A two-helix minibinder on a response regulator from Emticicia

The target is a response regulator from Emticicia, a member of a family of bacterial signalling proteins typically switched by phosphorylation of an aspartate. The binder is a 69-residue minibinder. Both the structures and the verdicts on binding described here were computed, not measured.

Target sequence: MHVSLNVVLAEDDKDYQDIFNNALEEVNIPTTLTVVSDGYELMKTLRSPNAPNYNIVILDINMPKKNGIECLKEIRKDQALSSTFSVILTSSQDPLIKESAYQAGANLFLTKPINFNEYVETIRTILTSDWRMNLPIFF

Starting binder sequence: SEEEDEALLEILNILILEVLPRRGRRLRRKIAAGTATPEERATLAADRERMDAAMRMYKAVARRMRRRQ

In its modelled pose, the starting design laid two helices against a target surface made of one helical stretch (K14 to E26), the adjoining D13, and a second segment running from the loop at P113 to Y119. The target's part of this surface was rich in acid, with D13, D15, D18, E25 and E26, but it also held greasy or aromatic patches around I19, F116 and Y119. On the binder's first helix, N13 packed against N115 and hydrogen-bonded to the backbone of F116, I16 and L17 covered I19, P21 rested on D15, and R25 and R28 paired with D13 and D15. On its second helix, R48 formed a salt bridge with D18, M51 and M55 packed around I19, Y58 and K59 reached F116 and N22, and R63 paired with E26. The binder's D52 sat near the target's D18, an acid beside an acid. Each variant below was compared with the best design so far, called the template.

The first variant carried two substitutions in helix 1, I to L at position 16 and G to V at position 24. I16 had packed on the target's I19, while G24 only just reached D15. The variant was predicted to be a weaker binder, and the template stayed. The model settled on no reliable placement, so no new contacts could be read. Both changes swap one nonpolar residue for another, and the contacts do not say which mattered.

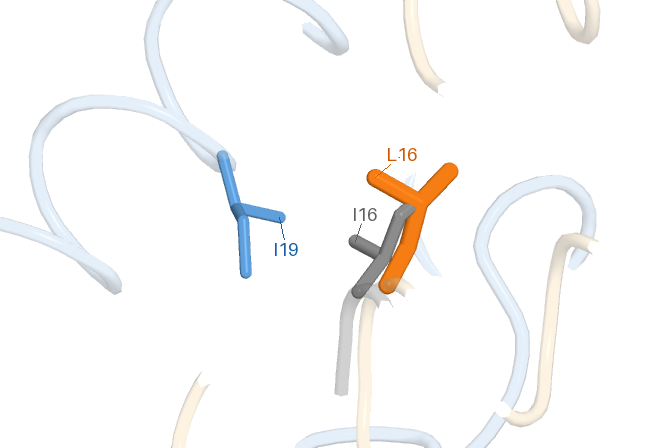
I to L at position 16, near the target's I19, with the old side chain in gray, the new one in orange and the target's residue in blue. The close-ups each come from a single predicted structure, whose polar contacts are dashed; only those that persist from model to model count as bonds in the text.

Next came Y to I at position 58 together with K to Q at position 59, both in helix 2. Y58 had hydrogen-bonded to N115 and packed on F116 and N117; K59 had hydrogen-bonded to N22 and its backbone, packed on N22, E26 and F116, and paired with E25 and E26. The pair underperformed the template in silico and was dropped. Its pose was uncertain. Glutamine has no charge to offer the two glutamates, and isoleucine cannot hydrogen-bond through its side chain, so either loss may have contributed.

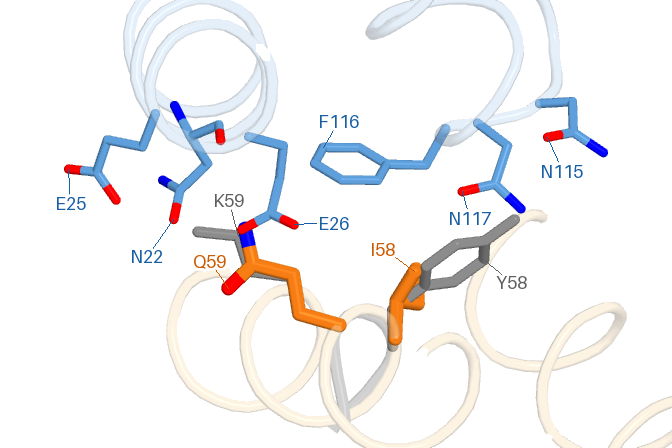
Y to I at position 58 and K to Q at position 59, laid onto the earlier design's pose, with N22, E25, E26, N115, F116 and N117 of the target.

Another helix 2 pair followed: R to H at position 48 and M to Q at position 51. R48 had bridged to D18, and M51 had packed on D15 and I19. Predicted affinity decreased, and the template was kept. With no trustworthy pose, the contacts leave the cause open, though histidine is a less dependable positive charge than arginine and glutamine is more polar than methionine.

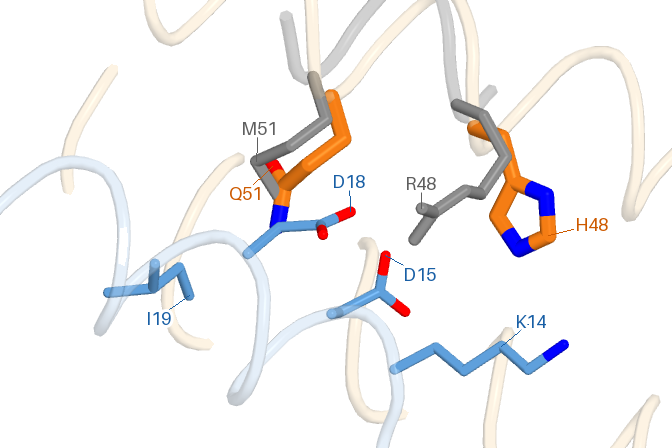
R to H at position 48 and M to Q at position 51, with K14, D15, D18 and I19 of the target.

In helix 1, L to W at position 17 was combined with P to K at position 21. L17 had packed on I19, I114, N115 and Y119, and P21 on D15. This variant, too, was expected to bind less well than the template, which remained in place. The model could not place it firmly. Tryptophan's bulk may have been hard to fit, but the paired lysine prevents any firm assignment.

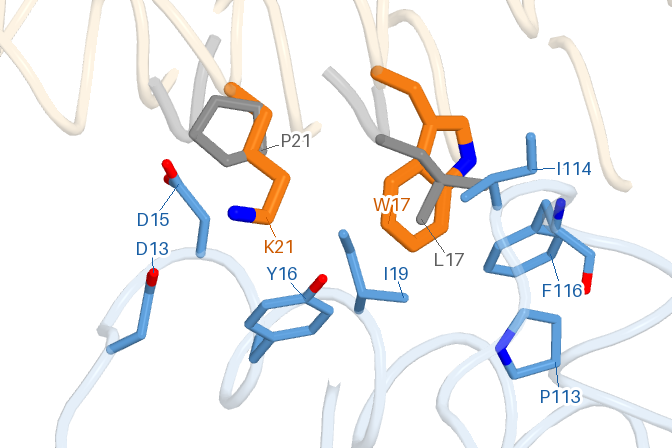
L to W at position 17 and P to K at position 21, with D13, D15, Y16, I19, P113, I114 and F116 of the target.

The following variant joined R to L at position 28 with K to R at position 59. R28 had formed salt bridges with D13 and D15, while K59 had its contacts with N22, E25, E26 and F116. The modelled interface deteriorated, and the template did not change. No contacts could be assigned with confidence. Leucine gives up the charge facing two aspartates, a likely cost; arginine keeps its charge, so its share is unclear.

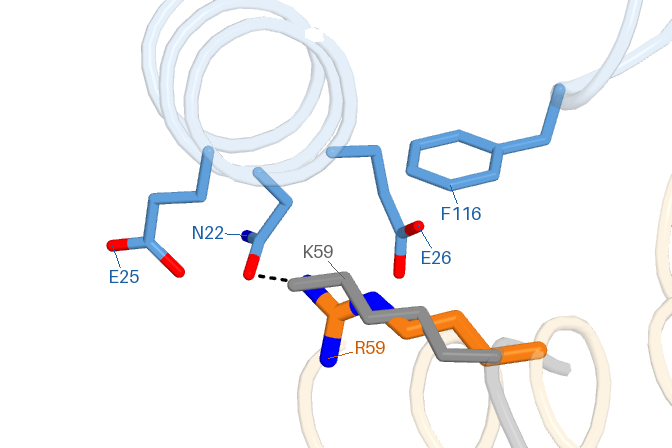
K to R at position 59, with N22, E25, E26 and F116 of the target.

L to R at position 27, in helix 1, was tested alone. L27 had no steady contact with the target. The prediction was about level with the template, which was retained. R27 made no steady contact either. Elsewhere, the binder's R48 now paired with D15 but also came near K14, a like charge, and these two shifts may roughly offset each other.

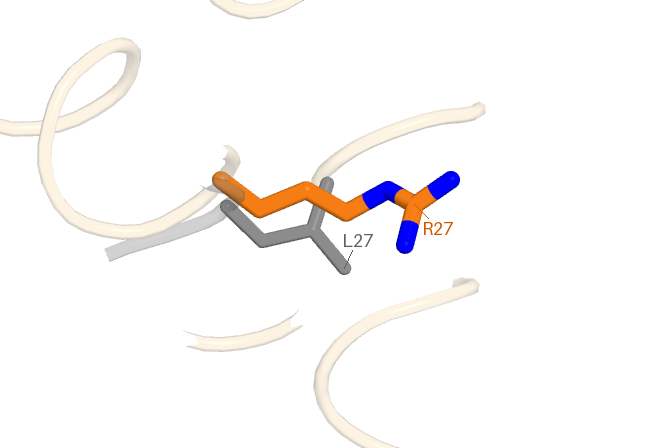
L to R at position 27, where no target residue lies close enough to be drawn.

N to L at position 13 was then paired with R to Q at position 28. N13 had packed on N115 and hydrogen-bonded to the backbone of F116, and R28 had bridged to D13 and D15. In silico the variant fell short of the template and was set aside. Its placement was unreliable. One change removed a hydrogen-bonding side chain and the other a positive charge, and the pair cannot separate them.

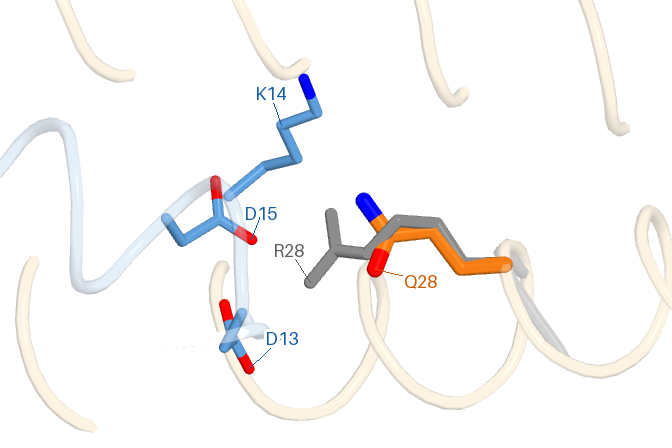
R to Q at position 28, laid onto the earlier design's pose, with D13, K14 and D15 of the target.

Position 13 was next changed by itself, from N to H. The asparagine's packing on N115 and its bond to the F116 backbone were at stake. A weaker binder was predicted, and the template stood. No clear pose emerged. Histidine is polar but larger, so polarity alone does not seem to replace asparagine here.

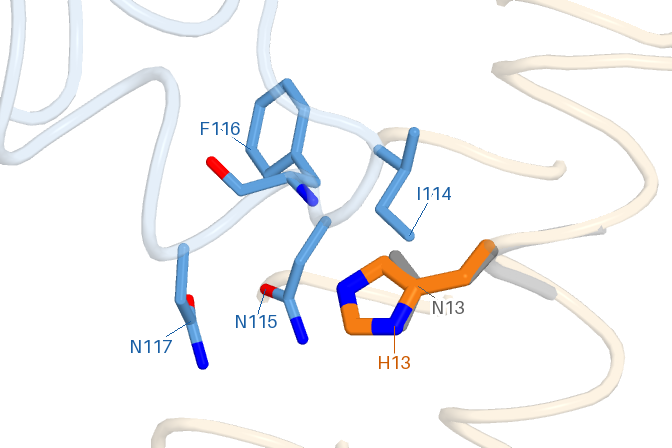
N to H at position 13, laid onto the earlier design's pose, with I114, N115, F116 and N117 of the target.

Y to S at position 58 tested that tyrosine alone, with its hydrogen bond to N115 and its packing on F116 and N117. Predicted affinity dropped, so the template was unchanged. The model gave no dependable contacts for S58. Serine keeps a hydroxyl but lacks the aromatic ring, which probably matters beside F116.

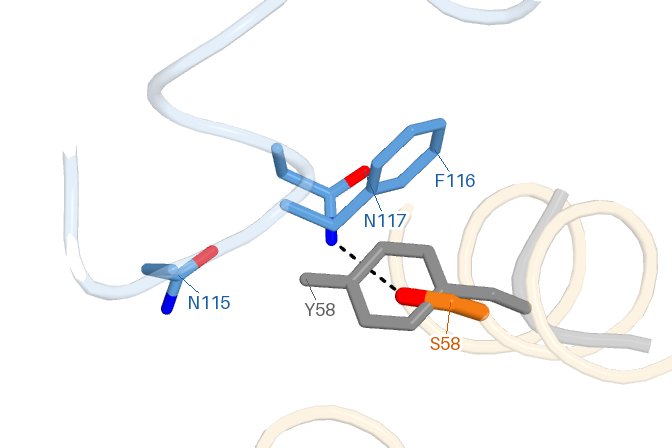
Y to S at position 58, with N115, F116 and N117 of the target.

K to H at position 59 changed only the lysine that bonded to N22, packed on N22, E26 and F116, and bridged to E25 and E26. The variant was judged worse than the template and went no further. Its pose was too uncertain to interpret in detail. Histidine is shorter and often uncharged, a likely poor match for two glutamates.

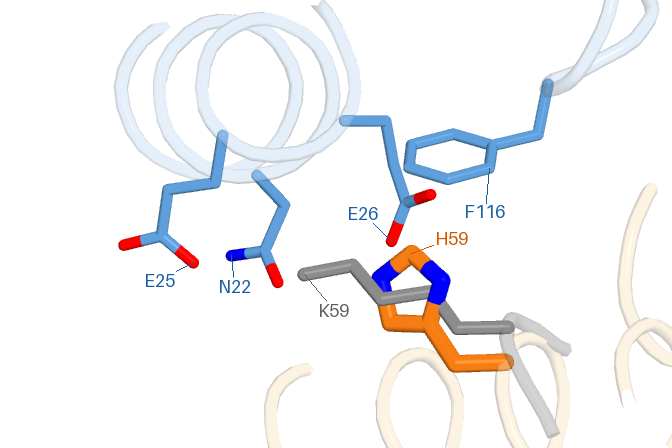
K to H at position 59, with N22, E25, E26 and F116 of the target.

The same lysine was then replaced by glycine, K to G at position 59, putting the same set of contacts at risk. Again the modelled interface was poorer, and the template held. No firm placement was found. Glycine has no side chain with which to pair, bond or pack, which probably accounts for the result.

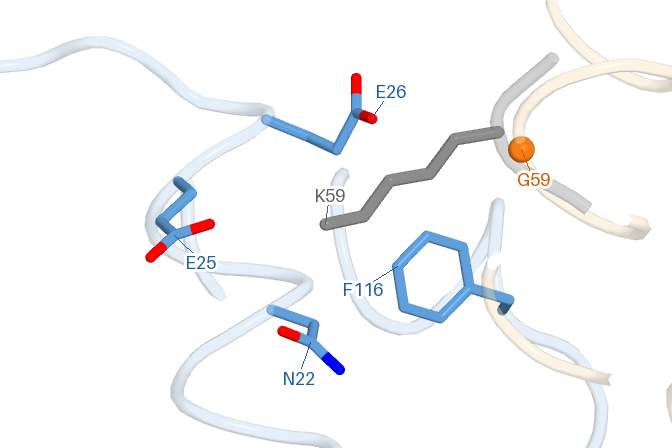
K to G at position 59, with N22, E25, E26 and F116 of the target.

N to T at position 13 returned to the asparagine beside N115 and the F116 backbone. The variant was expected to be a weaker binder than the template, which was kept. The model did not commit to a pose. Threonine can hydrogen-bond but lacks asparagine's amide, and that may be the shortfall.

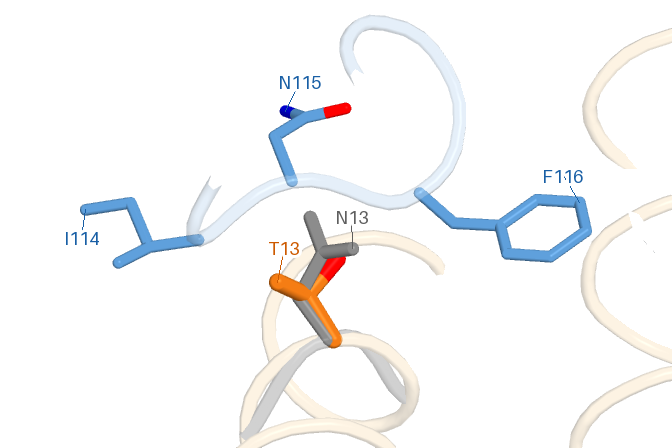
N to T at position 13, laid onto the earlier design's pose, with I114, N115 and F116 of the target.

P to F at position 21 replaced the proline that had packed on D15. Here as well the prediction was unfavourable, and the template was not replaced. The new contacts could not be read. A large aromatic group next to a charged aspartate is a doubtful exchange for a compact proline.

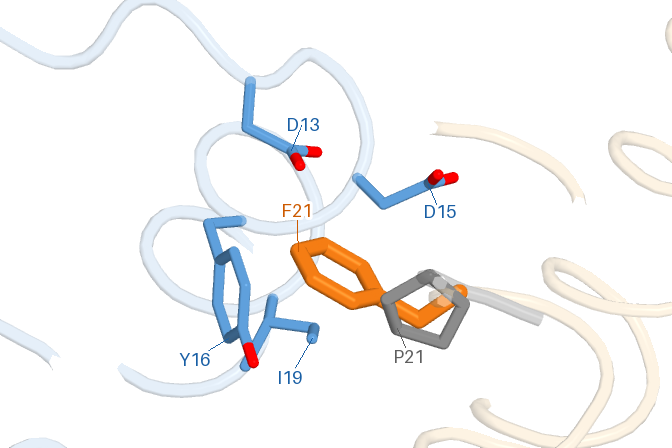
P to F at position 21, laid onto the earlier design's pose, with D13, D15, Y16 and I19 of the target.

D to L at position 52, in helix 2, altered the binder's aspartate lying near the target's D18. This variant was predicted to be a far stronger binder and became the new template. L52 itself made only slight contact with N22, but M55 now packed on F116 and Y58 hydrogen-bonded to the backbone of N117. Relief from the repulsion between two acids is the likely reason.

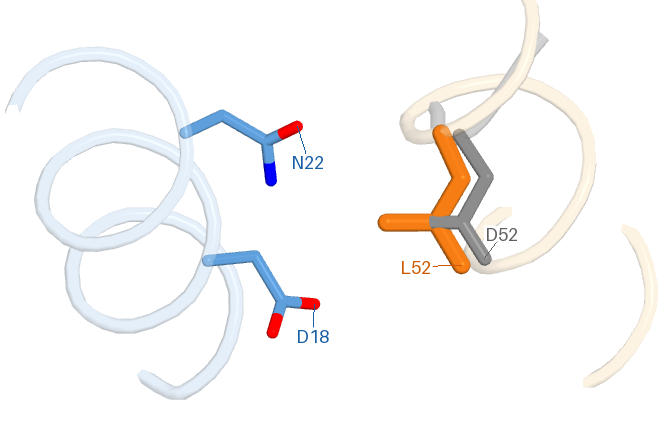
D to L at position 52, with D18 and N22 of the target.

On that template, L to F at position 17 was combined with L to R at position 27. L17 had packed on I19, I114, N115 and Y119; L27 touched nothing steadily. The variant outperformed the template by a wide margin in silico, and both substitutions were carried forward. F17 kept the old contacts and added P113 and F116, while R27 still made none. L52 also packed on D18, and Y58 hydrogen-bonded to N117. Since L27R alone had been about neutral on the earlier template, the larger aromatic side chain probably supplied most of the gain.

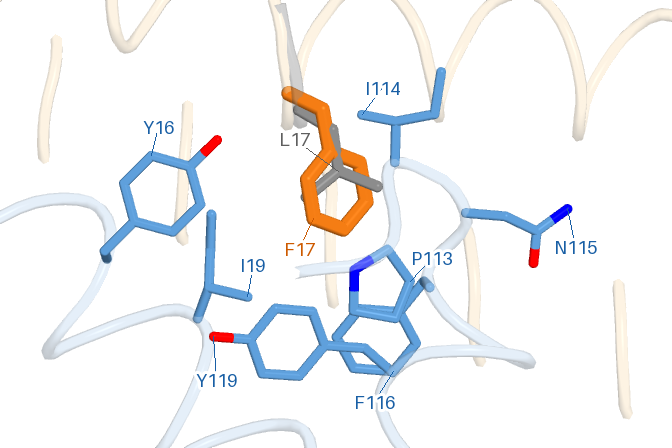
L to F at position 17, with Y16, I19, P113, I114, N115, F116 and Y119 of the target.

R to Y at position 28 then changed an arginine that bridged to D13 and D15 and packed on K14. The predicted interface weakened, leaving the template as it was. This time the contacts were readable: Y28 still packed on K14 but lost both salt bridges, and M51 no longer packed on I19. An uncharged tyrosine cannot replace arginine's pairing with the aspartates.

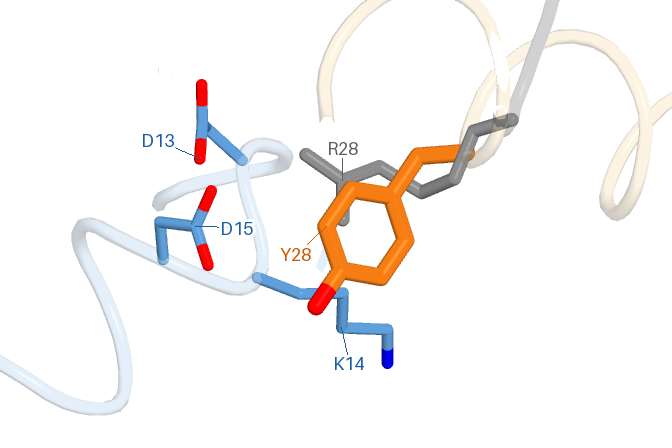
R to Y at position 28, with D13, K14 and D15 of the target.

N to S at position 13 was joined with M to L at position 55. N13 had its usual contacts with N115 and F116, and M55 packed on D18, I19, N22 and F116. The pair was predicted to bind less well, and the template was preserved. S13 made only faint contact with I114, N115 and F116, L55 kept only N22 and F116, and hydrogen bonds from Y58 to N117 and from K59 to the N22 backbone disappeared. Serine's smaller size may explain the first loss; the effect of leucine cannot be separated.

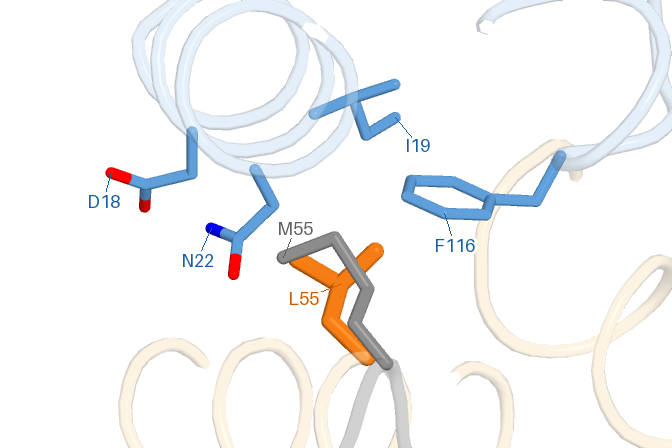
M to L at position 55, with D18, I19, N22 and F116 of the target.

N to S at position 13 was also made alone, against the same asparagine contacts. The computed result was far worse than the template, which therefore stood. S13 again only grazed I114, N115 and F116, without the bond to the F116 backbone, and Y58 lost its bond to N117. The shorter side chain probably reached too little of the target.

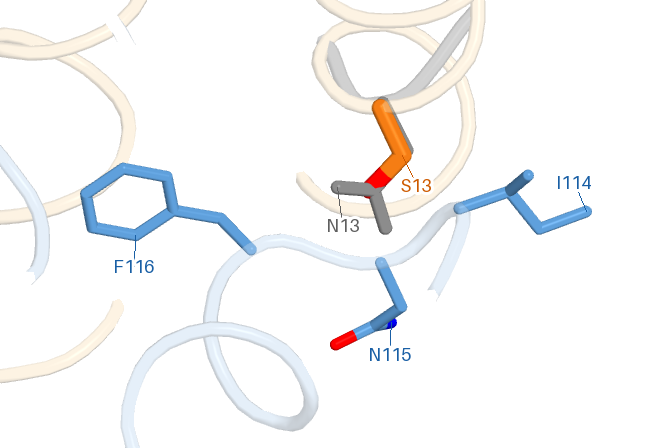
N to S at position 13, with I114, N115 and F116 of the target.

The best design overall was therefore the template carrying D52L, L17F and L27R, predicted to be a far stronger binder than the starting design.

Final binder sequence: SEEEDEALLEILNILIFEVLPRRGRRRRRKIAAGTATPEERATLAADRERMLAAMRMYKAVARRMRRRQ

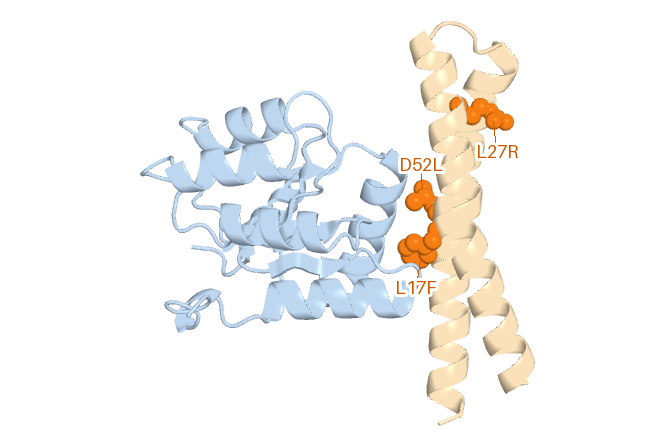
The whole final complex, with the target in pale blue, the binder in pale orange and the side chains that differ from the start shown as orange spheres.

The predictions favor a binder that answers this target's acids with positive charge and its greasy patches with well-sized nonpolar or aromatic groups. At position 28, arginine pairs with D13 and D15, and tyrosine alone did worse; leucine and glutamine also failed, though in company. At position 59, lysine serves N22, E25 and E26, and neither histidine nor glycine replaced it; arginine remains unresolved because it was tested only alongside R28L. R25, R48 and R63 make similar salt bridges, but the first and last were never varied, and R48 only in a pair.

Position 17 favors phenylalanine against I19, P113, I114, F116 and Y119, whereas tryptophan was tried only with a second change. Position 58 favors an aromatic residue that can also hydrogen-bond, and position 13 favors asparagine, since histidine, threonine and serine each fell short alone. Proline looks better than phenylalanine at position 21. The packing residues I16, M51 and M55 are best left alone until they are tested singly. Above all, avoid placing an acid near D18: removing the one at position 52 brought a large predicted gain.